A tyrosine, with an arginine and a lysine one turn along its helix, marks a helical surface of the target, a bacterial TIGR02391 family protein. Mutants of an 82-residue minibinder were ranked against this target, each compared with the parent, meaning the best design at that point. Every structure and outcome here was predicted by computer, and none was measured in a lab.

Target sequence: MKGLLECRSTHPEVFKYCRAELLQDNYFHAVFEAIKGLGQRIRKMSGLKSDGADLVSTAFSTKSPIIALNSLSSETEVSEQKGVANLLTGVFGAVRNPVAHAPRTEWTMPEQDAVDMFSLVSYLHRKLDSASVVSGGKV

Starting binder: SSPEIRRMRREYARSDSAFMDSEVEGFGERYERVKREQGGSIADDELQRMAERFVADLLRASGERYRALLREVEAQEERERQ

Predicted starting complex, target first:
Amino acid sequence: MKGLLECRSTHPEVFKYCRAELLQDNYFHAVFEAIKGLGQRIRKMSGLKSDGADLVSTAFSTKSPIIALNSLSSETEVSEQKGVANLLTGVFGAVRNPVAHAPRTEWTMPEQDAVDMFSLVSYLHRKLDSASVVSGGKV
Amino acid sequence: SSPEIRRMRREYARSDSAFMDSEVEGFGERYERVKREQGGSIADDELQRMAERFVADLLRASGERYRALLREVEAQEERERQ
Repeated sequence: MKGLLECRSTHPEVFKYCRAELLQDNYFHAVFEAIKGLGQRIRKMSGLKSDGADLVSTAFSTKSPIIALNSLSSETEVSEQKGVANLLTGVFGAVRNPVAHAPRTEWTMPEQDAVDMFSLVSYLHRKLDSASVVSGGKV
Repeated sequence: SSPEIRRMRREYARSDSAFMDSEVEGFGERYERVKREQGGSIADDELQRMAERFVADLLRASGERYRALLREVEAQEERERQ
């Protein structure tokens, strides 16, 4: 698993929350922890305490952004921010599906599916690396 | 690994990043269009299902692109052994 992730140039933040699971080949839980880690990074950056769609819509608002992935000065840049925000909404929603409810002993994730998901999470971390925290988030 | 295989992996990384950026931008435009036409919040069941389907489709496409790279790498390794 780790060698496959290195070959795909996986972002180091992917490993922060799922290292023990990866060493045990527990791919389902490793993916789940990596997605939770992504949410924790967004909460830390934004100062928000919410999760899921509420977290994303507030943090990545193009009208009142807390986190800006770019200058938000063109339609293309606004579309990119909205696209990334909506991708995050889909990713966080995916962990609420039956996969998150399945008993561990009755469900296994193929290694290749886990690698693909880590690559998506890695892409999202790279977008956050380019982001600016625009406001202090006080309300 | 060989210099050629390292080059193939670098080219893949650039190509995959460009692919993801393009897909994400296009989805952002489609998502916002549906939201405008439906008048719903971002948390509407339809919008949420659309976002989850996009994730599934993106994972499938990205995985297919990566597996295509792995096949080319394997073929190159075989050529280098001969």

The first mutant combined R9L in the binder's first helix with Y66H in its second. Neither old residue had assignable contacts, because the starting design could not be placed reliably on the target. The mutant was predicted to bind about as well as the parent. Its placement was also uncertain, and the swaps were dropped.

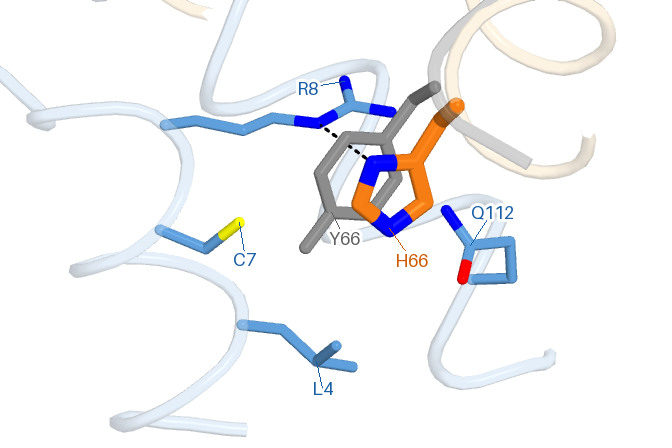
Y66H near target Leu4, Cys7, Arg8 and Gln112, with the old side chain gray, the new one orange and target residues blue. Each close-up shows one of several predicted models, with close polar atoms joined by dashes; the description keeps to bonds found in a majority of the models.

D21Y and G28H replaced a first-helix aspartate and glycine, again with no known partners. The short version was likely worse binding. Neither new ring came with a settled pose, so contacts could not explain the decline.

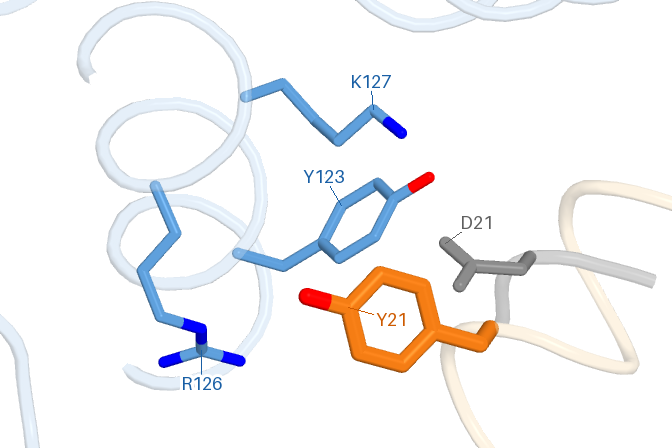
D21Y with target Tyr123, Arg126 and Lys127.

S62Y and Y66E changed a serine and a tyrosine a turn apart on the second helix of the same unplaced parent. Predicted binding worsened. Moving the ring back a turn and adding an acid produced no defined interface from which to read a cause.

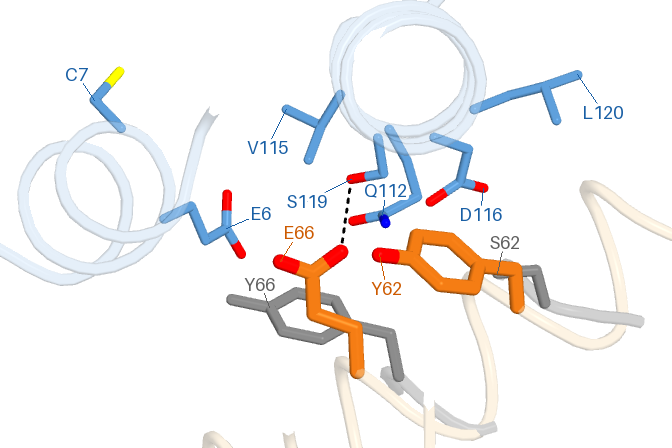
S62Y and Y66E with target Cys7, Gln112, Asp116 and Leu120.

A51L and G63D enlarged two small second-helix residues whose partners were likewise unknown. In a word, the forecast was worse. This mutant also lacked a dependable pose, and the starting design remained the parent.

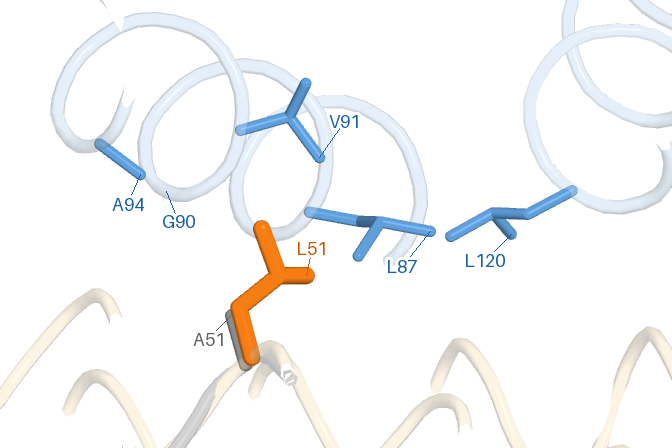
A51L with target Leu87, Gly90, Val91 and Ala94, the old binder laid onto the new pose.

S17E and G28A altered a first-helix serine and glycine, neither with an established contact. The pair went down as a large predicted improvement and became the parent. The binder now had a defined pose, in which its Glu17 lay against target Tyr123 and formed a salt bridge with target Arg126, while its Ala28 rested on target Lys82. Glutamate offers both a short nonpolar stem for a ring and a charge for an arginine. Alanine favors a helix more than glycine does and adds a methyl group for packing. Either swap, or both, could have driven the gain.

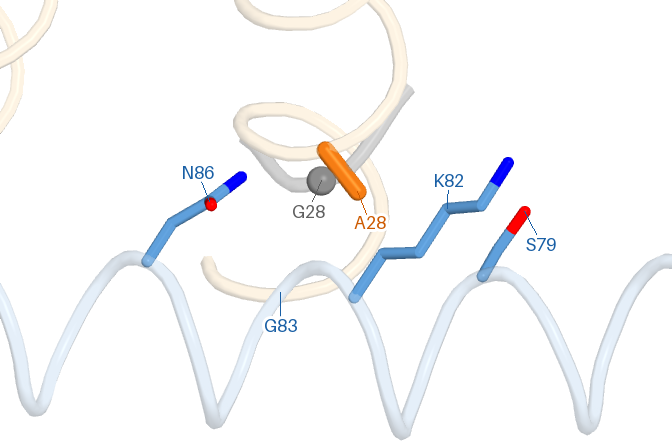
G28A with target Ser79, Lys82, Gly83 and Asn86.

M20L and E25R came next. Binder Met20 had leaned on target Leu120 and Tyr123, while binder Glu25 only grazed target Thr76 and Ser79. The mutant was expected to bind more avidly than the parent, and both swaps were kept. Leu20 stayed against target Tyr123, and Arg25 made a backbone hydrogen bond with target Ser79 and lay along target Glu80. Binder Tyr31 and Arg67 lost their packing against target Asn86 and Gln112, respectively. Trading an acid for a base beside a target glutamate plausibly helped, though the leucine may have contributed too.

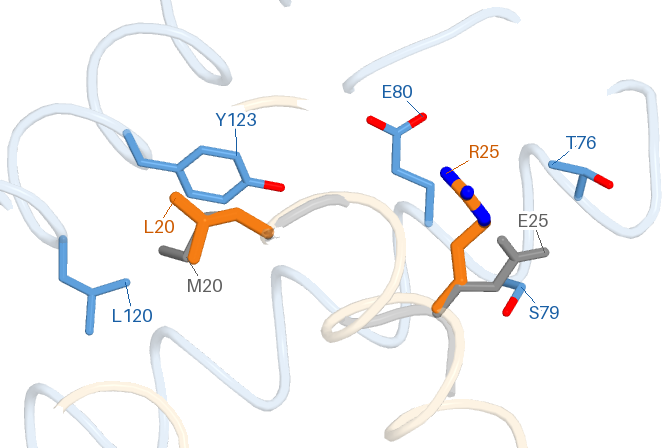
M20L and E25R with target Ser79, Glu80, Leu120 and Tyr123.

E17K and Q48F replaced the glutamate that met target Tyr123 and Arg126 and a second-helix glutamine that hydrogen-bonded to the backbone of target Thr89. In short, much worse binding was likely. The defined pose vanished. Lysine would bring a positive charge up to the target's arginine, and phenylalanine cannot make the glutamine's hydrogen bond, so both were suspects.

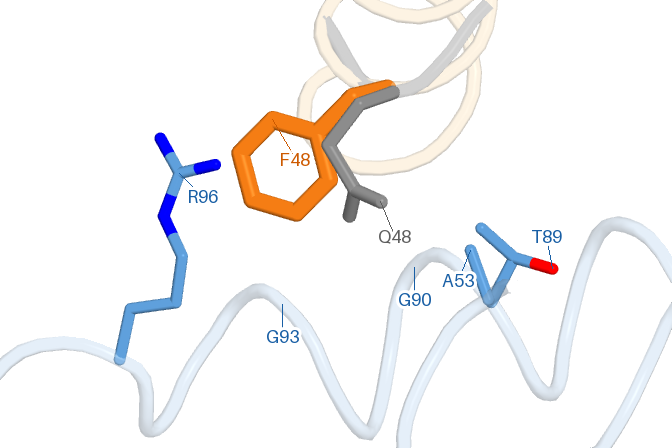
Q48F with target Ala53, Thr89, Gly93 and Arg96.

F54M and G63K fell on the second helix, where Phe54 sat against target Leu87 and Gly63 just brushed target Arg8 and Asp116. The computed verdict was that binding worsened sharply. Lys63 found a salt bridge with target Asp113, but Met54 held no lasting contact. The rest of the interface shifted: binder Arg25 left target Ser79 and Glu80, binder Phe27 moved from target Asn86 to Leu87, and binder Leu58 and Tyr66 picked up target Leu120 and Gln112. The new contacts apparently could not make up for losing the ring, crowding the glycine's position, or both.

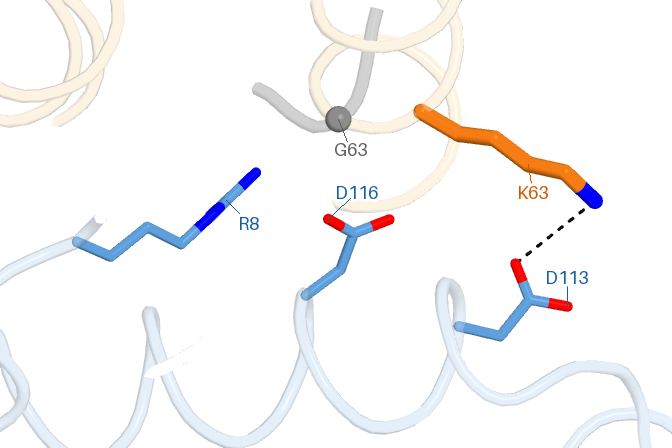
G63K with target Arg8, Asp113 and Asp116.

E17Q and R67K changed the binder's salt-bridge partners for target Arg126 and Asp116, respectively. Summed up, the prediction was far worse. Gln17 still lay on target Tyr123 and hydrogen-bonded to Arg126, but without a charge. Lys67 found no stable partner, while binder Leu58 gained target Leu120. The result suggested that similar shape was not enough at position 17, or similar charge at 67, without separating the two.

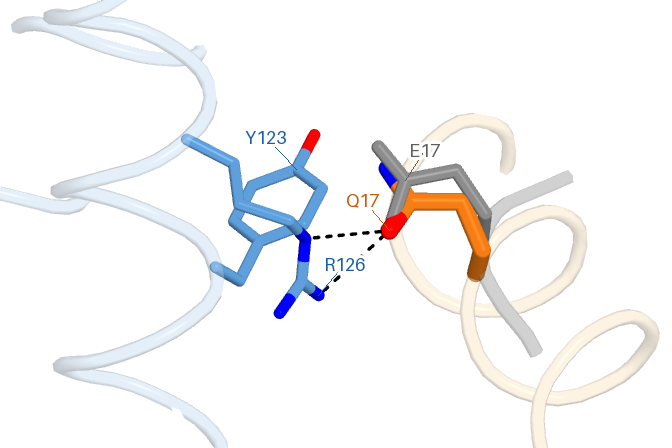
E17Q with target Tyr123 and Arg126.

E17Q was then paired with V24M. Binder Glu17 met target Tyr123 and Arg126, and binder Val24 nestled against target Gly83, Val84 and Tyr123. This entry was a large predicted regression from the parent, and no reliable pose remained. Gln17 had allowed a pose in the previous mutant, so the longer methionine may have fitted poorly where the helices approach closely over the target's glycine.

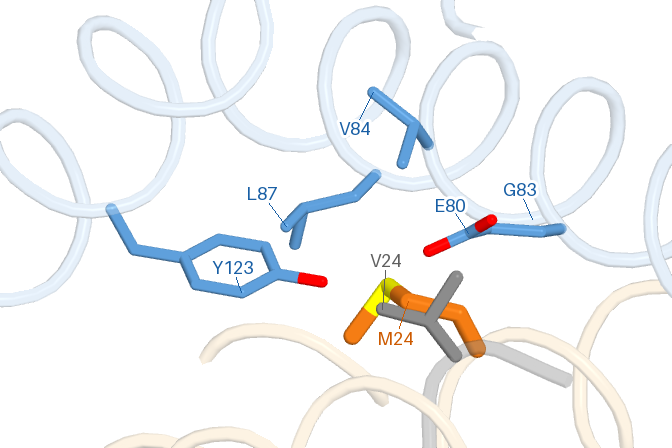
V24M with target Gly83, Val84, Leu87 and Tyr123.

Y31V and E52V put a valine on each helix. Binder Tyr31 had skimmed target Asn86, and binder Glu52 had rested on target Gly93. The mutant was predicted to bind more tightly than the parent and took its place. Val31 still hardly reached target Asn86, whereas Val52 covered target Gly93 and Ala94. Binder Gln48 lost its hydrogen bond to target Thr89. A compact nonpolar side chain seemed suited to this glycine and alanine surface, but removing a bulky, little-used tyrosine could equally have mattered.

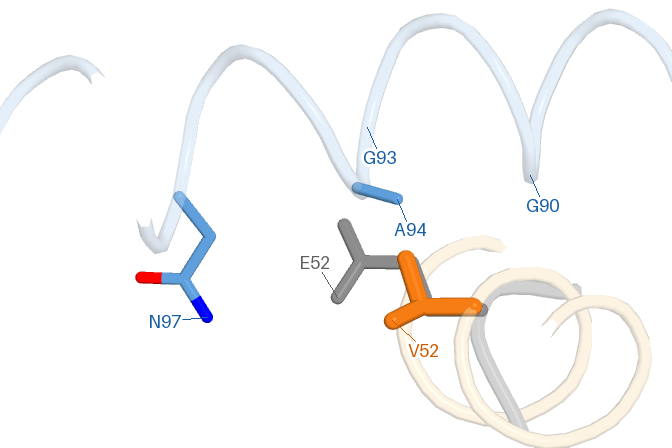
E52V with target Gly90, Gly93, Ala94 and Asn97.

E32D and Y66F shortened a first-helix glutamate that both lay against and salt-bridged target Lys82, and took the hydroxyl off a tyrosine resting on target Arg8. The short answer was likely no change, so the parent stayed. Asp32 kept the salt bridge without the packing, and binder Arg25 slipped off target Glu80. Phe66 spread across target Leu4, Cys7, Arg8 and Val115, and binder Leu70 reached target Leu4. These gains and losses may have cancelled, or all been minor.

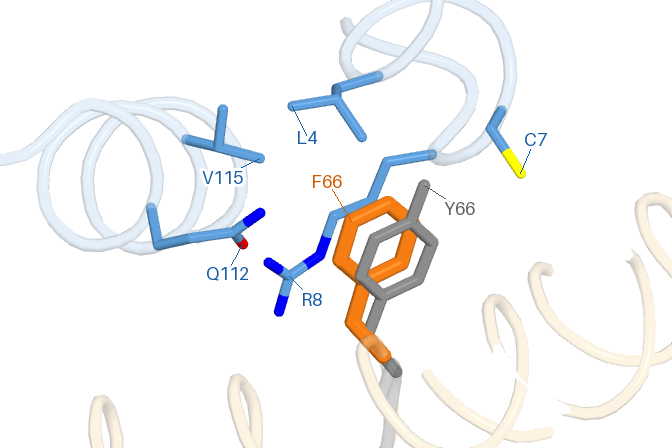
Y66F with target Leu4, Cys7, Arg8 and Val115.

V52I and R67S replaced the valine over target Gly93 and Ala94 and the arginine paired with target Asp116. Modelled binding worsened. Ile52 touched only target Gly93, and Ser67 made no consistent contact. The missing salt bridge was a likely cause, in line with the mutant carrying R67K, although isoleucine's fit may have cost something too.

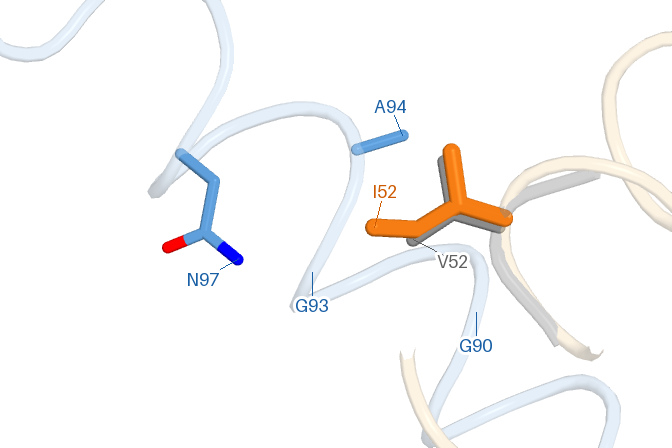
V52I with target Gly90, Gly93, Ala94 and Asn97.

R9L was next combined with Y66F. Binder Arg9 had only glancing contact with target Cys7, and binder Tyr66 lay on target Arg8. In a word, the prediction was neutral, and neither swap was kept. Leu9 settled on target Cys7, Phe66 met target Leu4, Cys7 and Arg8, and binder Leu70 again reached target Leu4. Extra nonpolar contact near the target's N-terminus seemed to buy little.

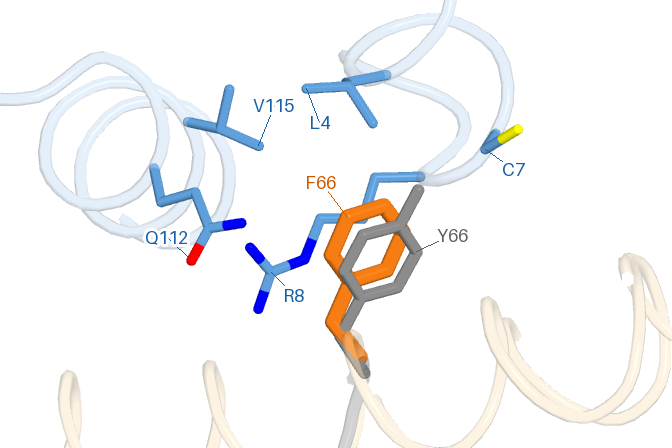
Y66F with target Leu4, Cys7, Arg8 and Gln112.

E17K and A51F changed the glutamate at target Tyr123 and Arg126 and a second-helix alanine lying against target Thr89. The pair was logged as a steep fall in predicted binding. The binder could no longer be placed with confidence, as in the earlier E17K mutant. Charge reversal might have sufficed, and a phenyl ring in an alanine's space may also have pushed the helices apart.

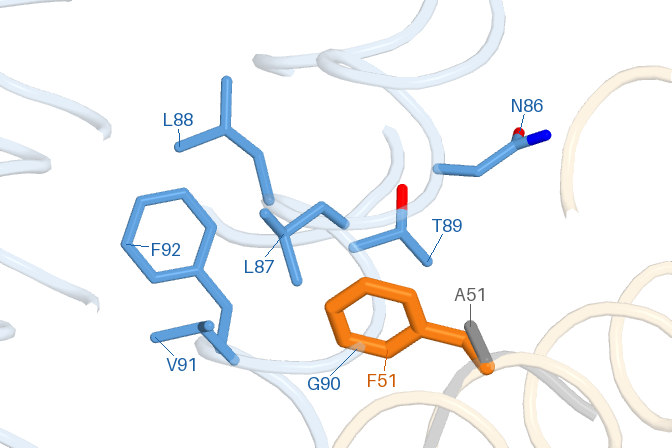
A51F with target Asn86, Thr89 and Gly90, the mutant laid onto the earlier design's pose.

R25A and V52E removed the arginine along target Ser79 and Glu80 and the valine on target Gly93 and Ala94. The mutant was expected to bind about as well as the parent, which was retained. Ala25 scarcely reached target Ser79, while Glu52 lay against target Gly90, Gly93 and His101 and hydrogen-bonded to that histidine. Binder Gln48 regained its bond to the backbone of target Thr89. Binder Val24 and Leu58 left target Leu87, the valine moving to target Val84 and Tyr123. Either the new contacts offset the losses, or the two old side chains had contributed little.

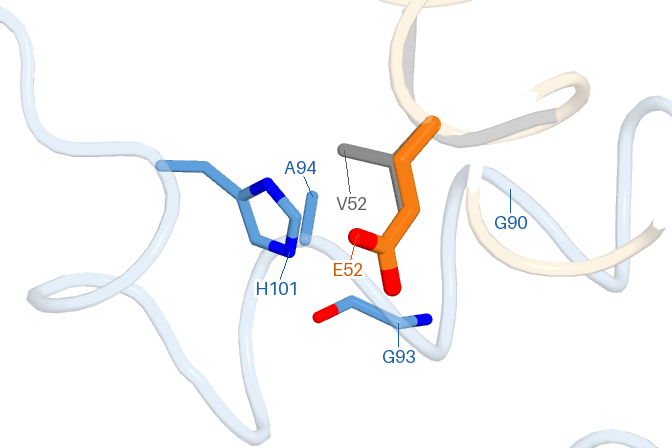
V52E with target Gly90, Gly93, Ala94 and His101.

Q48N and V52E shortened a glutamine that lightly touched target Thr89 and Gly93, and again replaced the valine on target Gly93 and Ala94. The upshot was likely no change, and the parent stood. Asn48 grazed target Ala53 and Thr89, and Glu52 rested on target Gly93 alone. Glutamate had now returned twice without evident cost, hinting that Y31V had a part in the earlier gain, though no mutant isolated it.

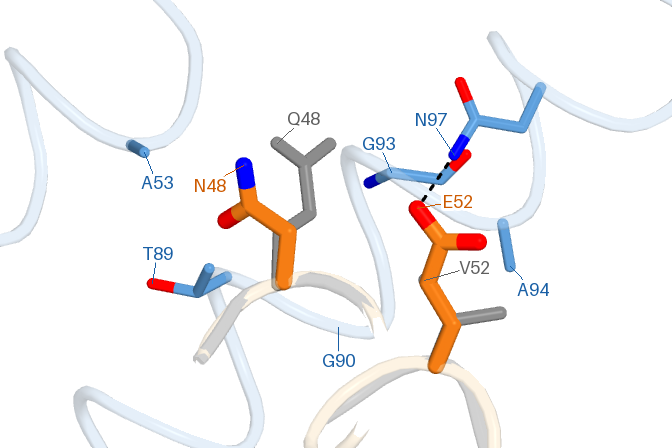
Q48N and V52E with target Ala53, Thr89, Gly93 and Ala94.

V52Q and G63I replaced that same valine on target Gly93 and Ala94, along with the glycine brushing target Arg8 and Asp116. By the computed verdict, binding worsened greatly, and no trustworthy pose survived. Since position 52 had accepted the similarly sized glutamate, suspicion fell mainly on a branched isoleucine crowding position 63.

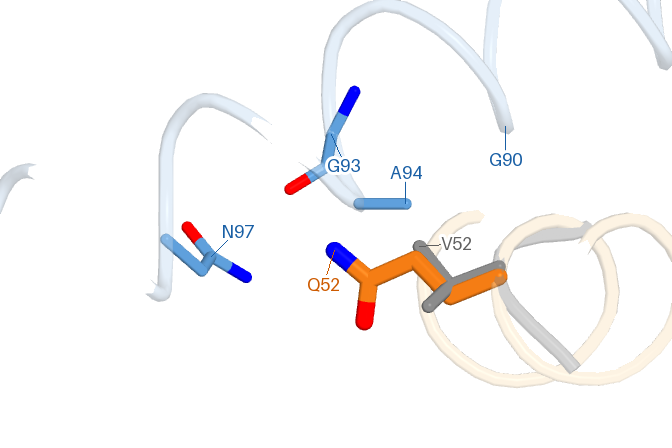
V52Q with target Gly90, Gly93, Ala94 and Asn97.

The best design overall carried S17E, M20L, E25R, G28A, Y31V and E52V. It ranked far above the start in predicted binding, with a confidently modelled interface.

Final binder: SSPEIRRMRREYARSDEAFLDSEVRGFAERVERVKREQGGSIADDELQRMAVRFVADLLRASGERYRALLREVEAQEERERQ

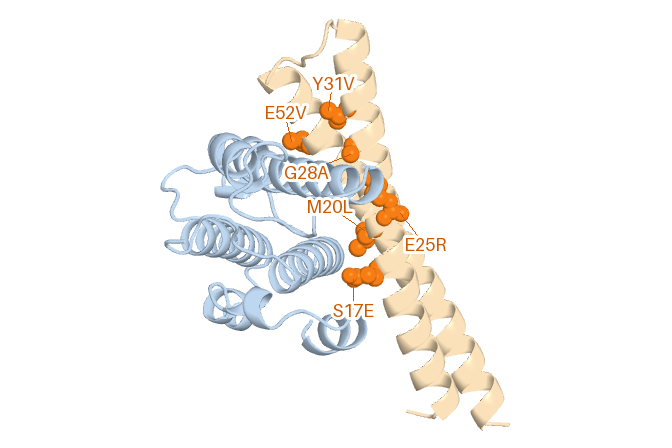
The whole final complex, with the target pale blue, the binder pale orange and side chains that differ from the start as orange spheres.

The predictions favored two binder helices with a nonpolar middle and matched charges around it. On the first helix, that meant glutamate at 17 for target Tyr123 and Arg126, aspartate at 21 for target Tyr123 and Lys127, and an acid at 32 for target Lys82. On the second, it meant arginine at 67 for target Asp116, with binder Ser62 and an aromatic ring at 66 meeting target Arg8.

In the middle, the favored design set compact side chains against the target's glycine-rich helix: binder Val24 on target Gly83, Ala28 on Ser79 and Lys82, Ala51 on Thr89, and Val55 on Gly90 and Val91. Larger nonpolar residues met larger partners, with binder Leu20 on target Tyr123, Phe54 and Leu58 on Leu87, and Leu59 on Met117 and Leu120. Binder positions 9, 25, 48, 52 and 66 tolerated some variation.

The predictions disfavored mutants that neutralized or reversed binder Glu17, replaced its Arg67 or Phe54, or enlarged its Val24, Ala51 or Gly63. Because swaps always came in pairs, the firmest of these preferences were the ones that recurred against a well-placed parent: an acid at 17, an arginine at 67 and no added bulk at 63.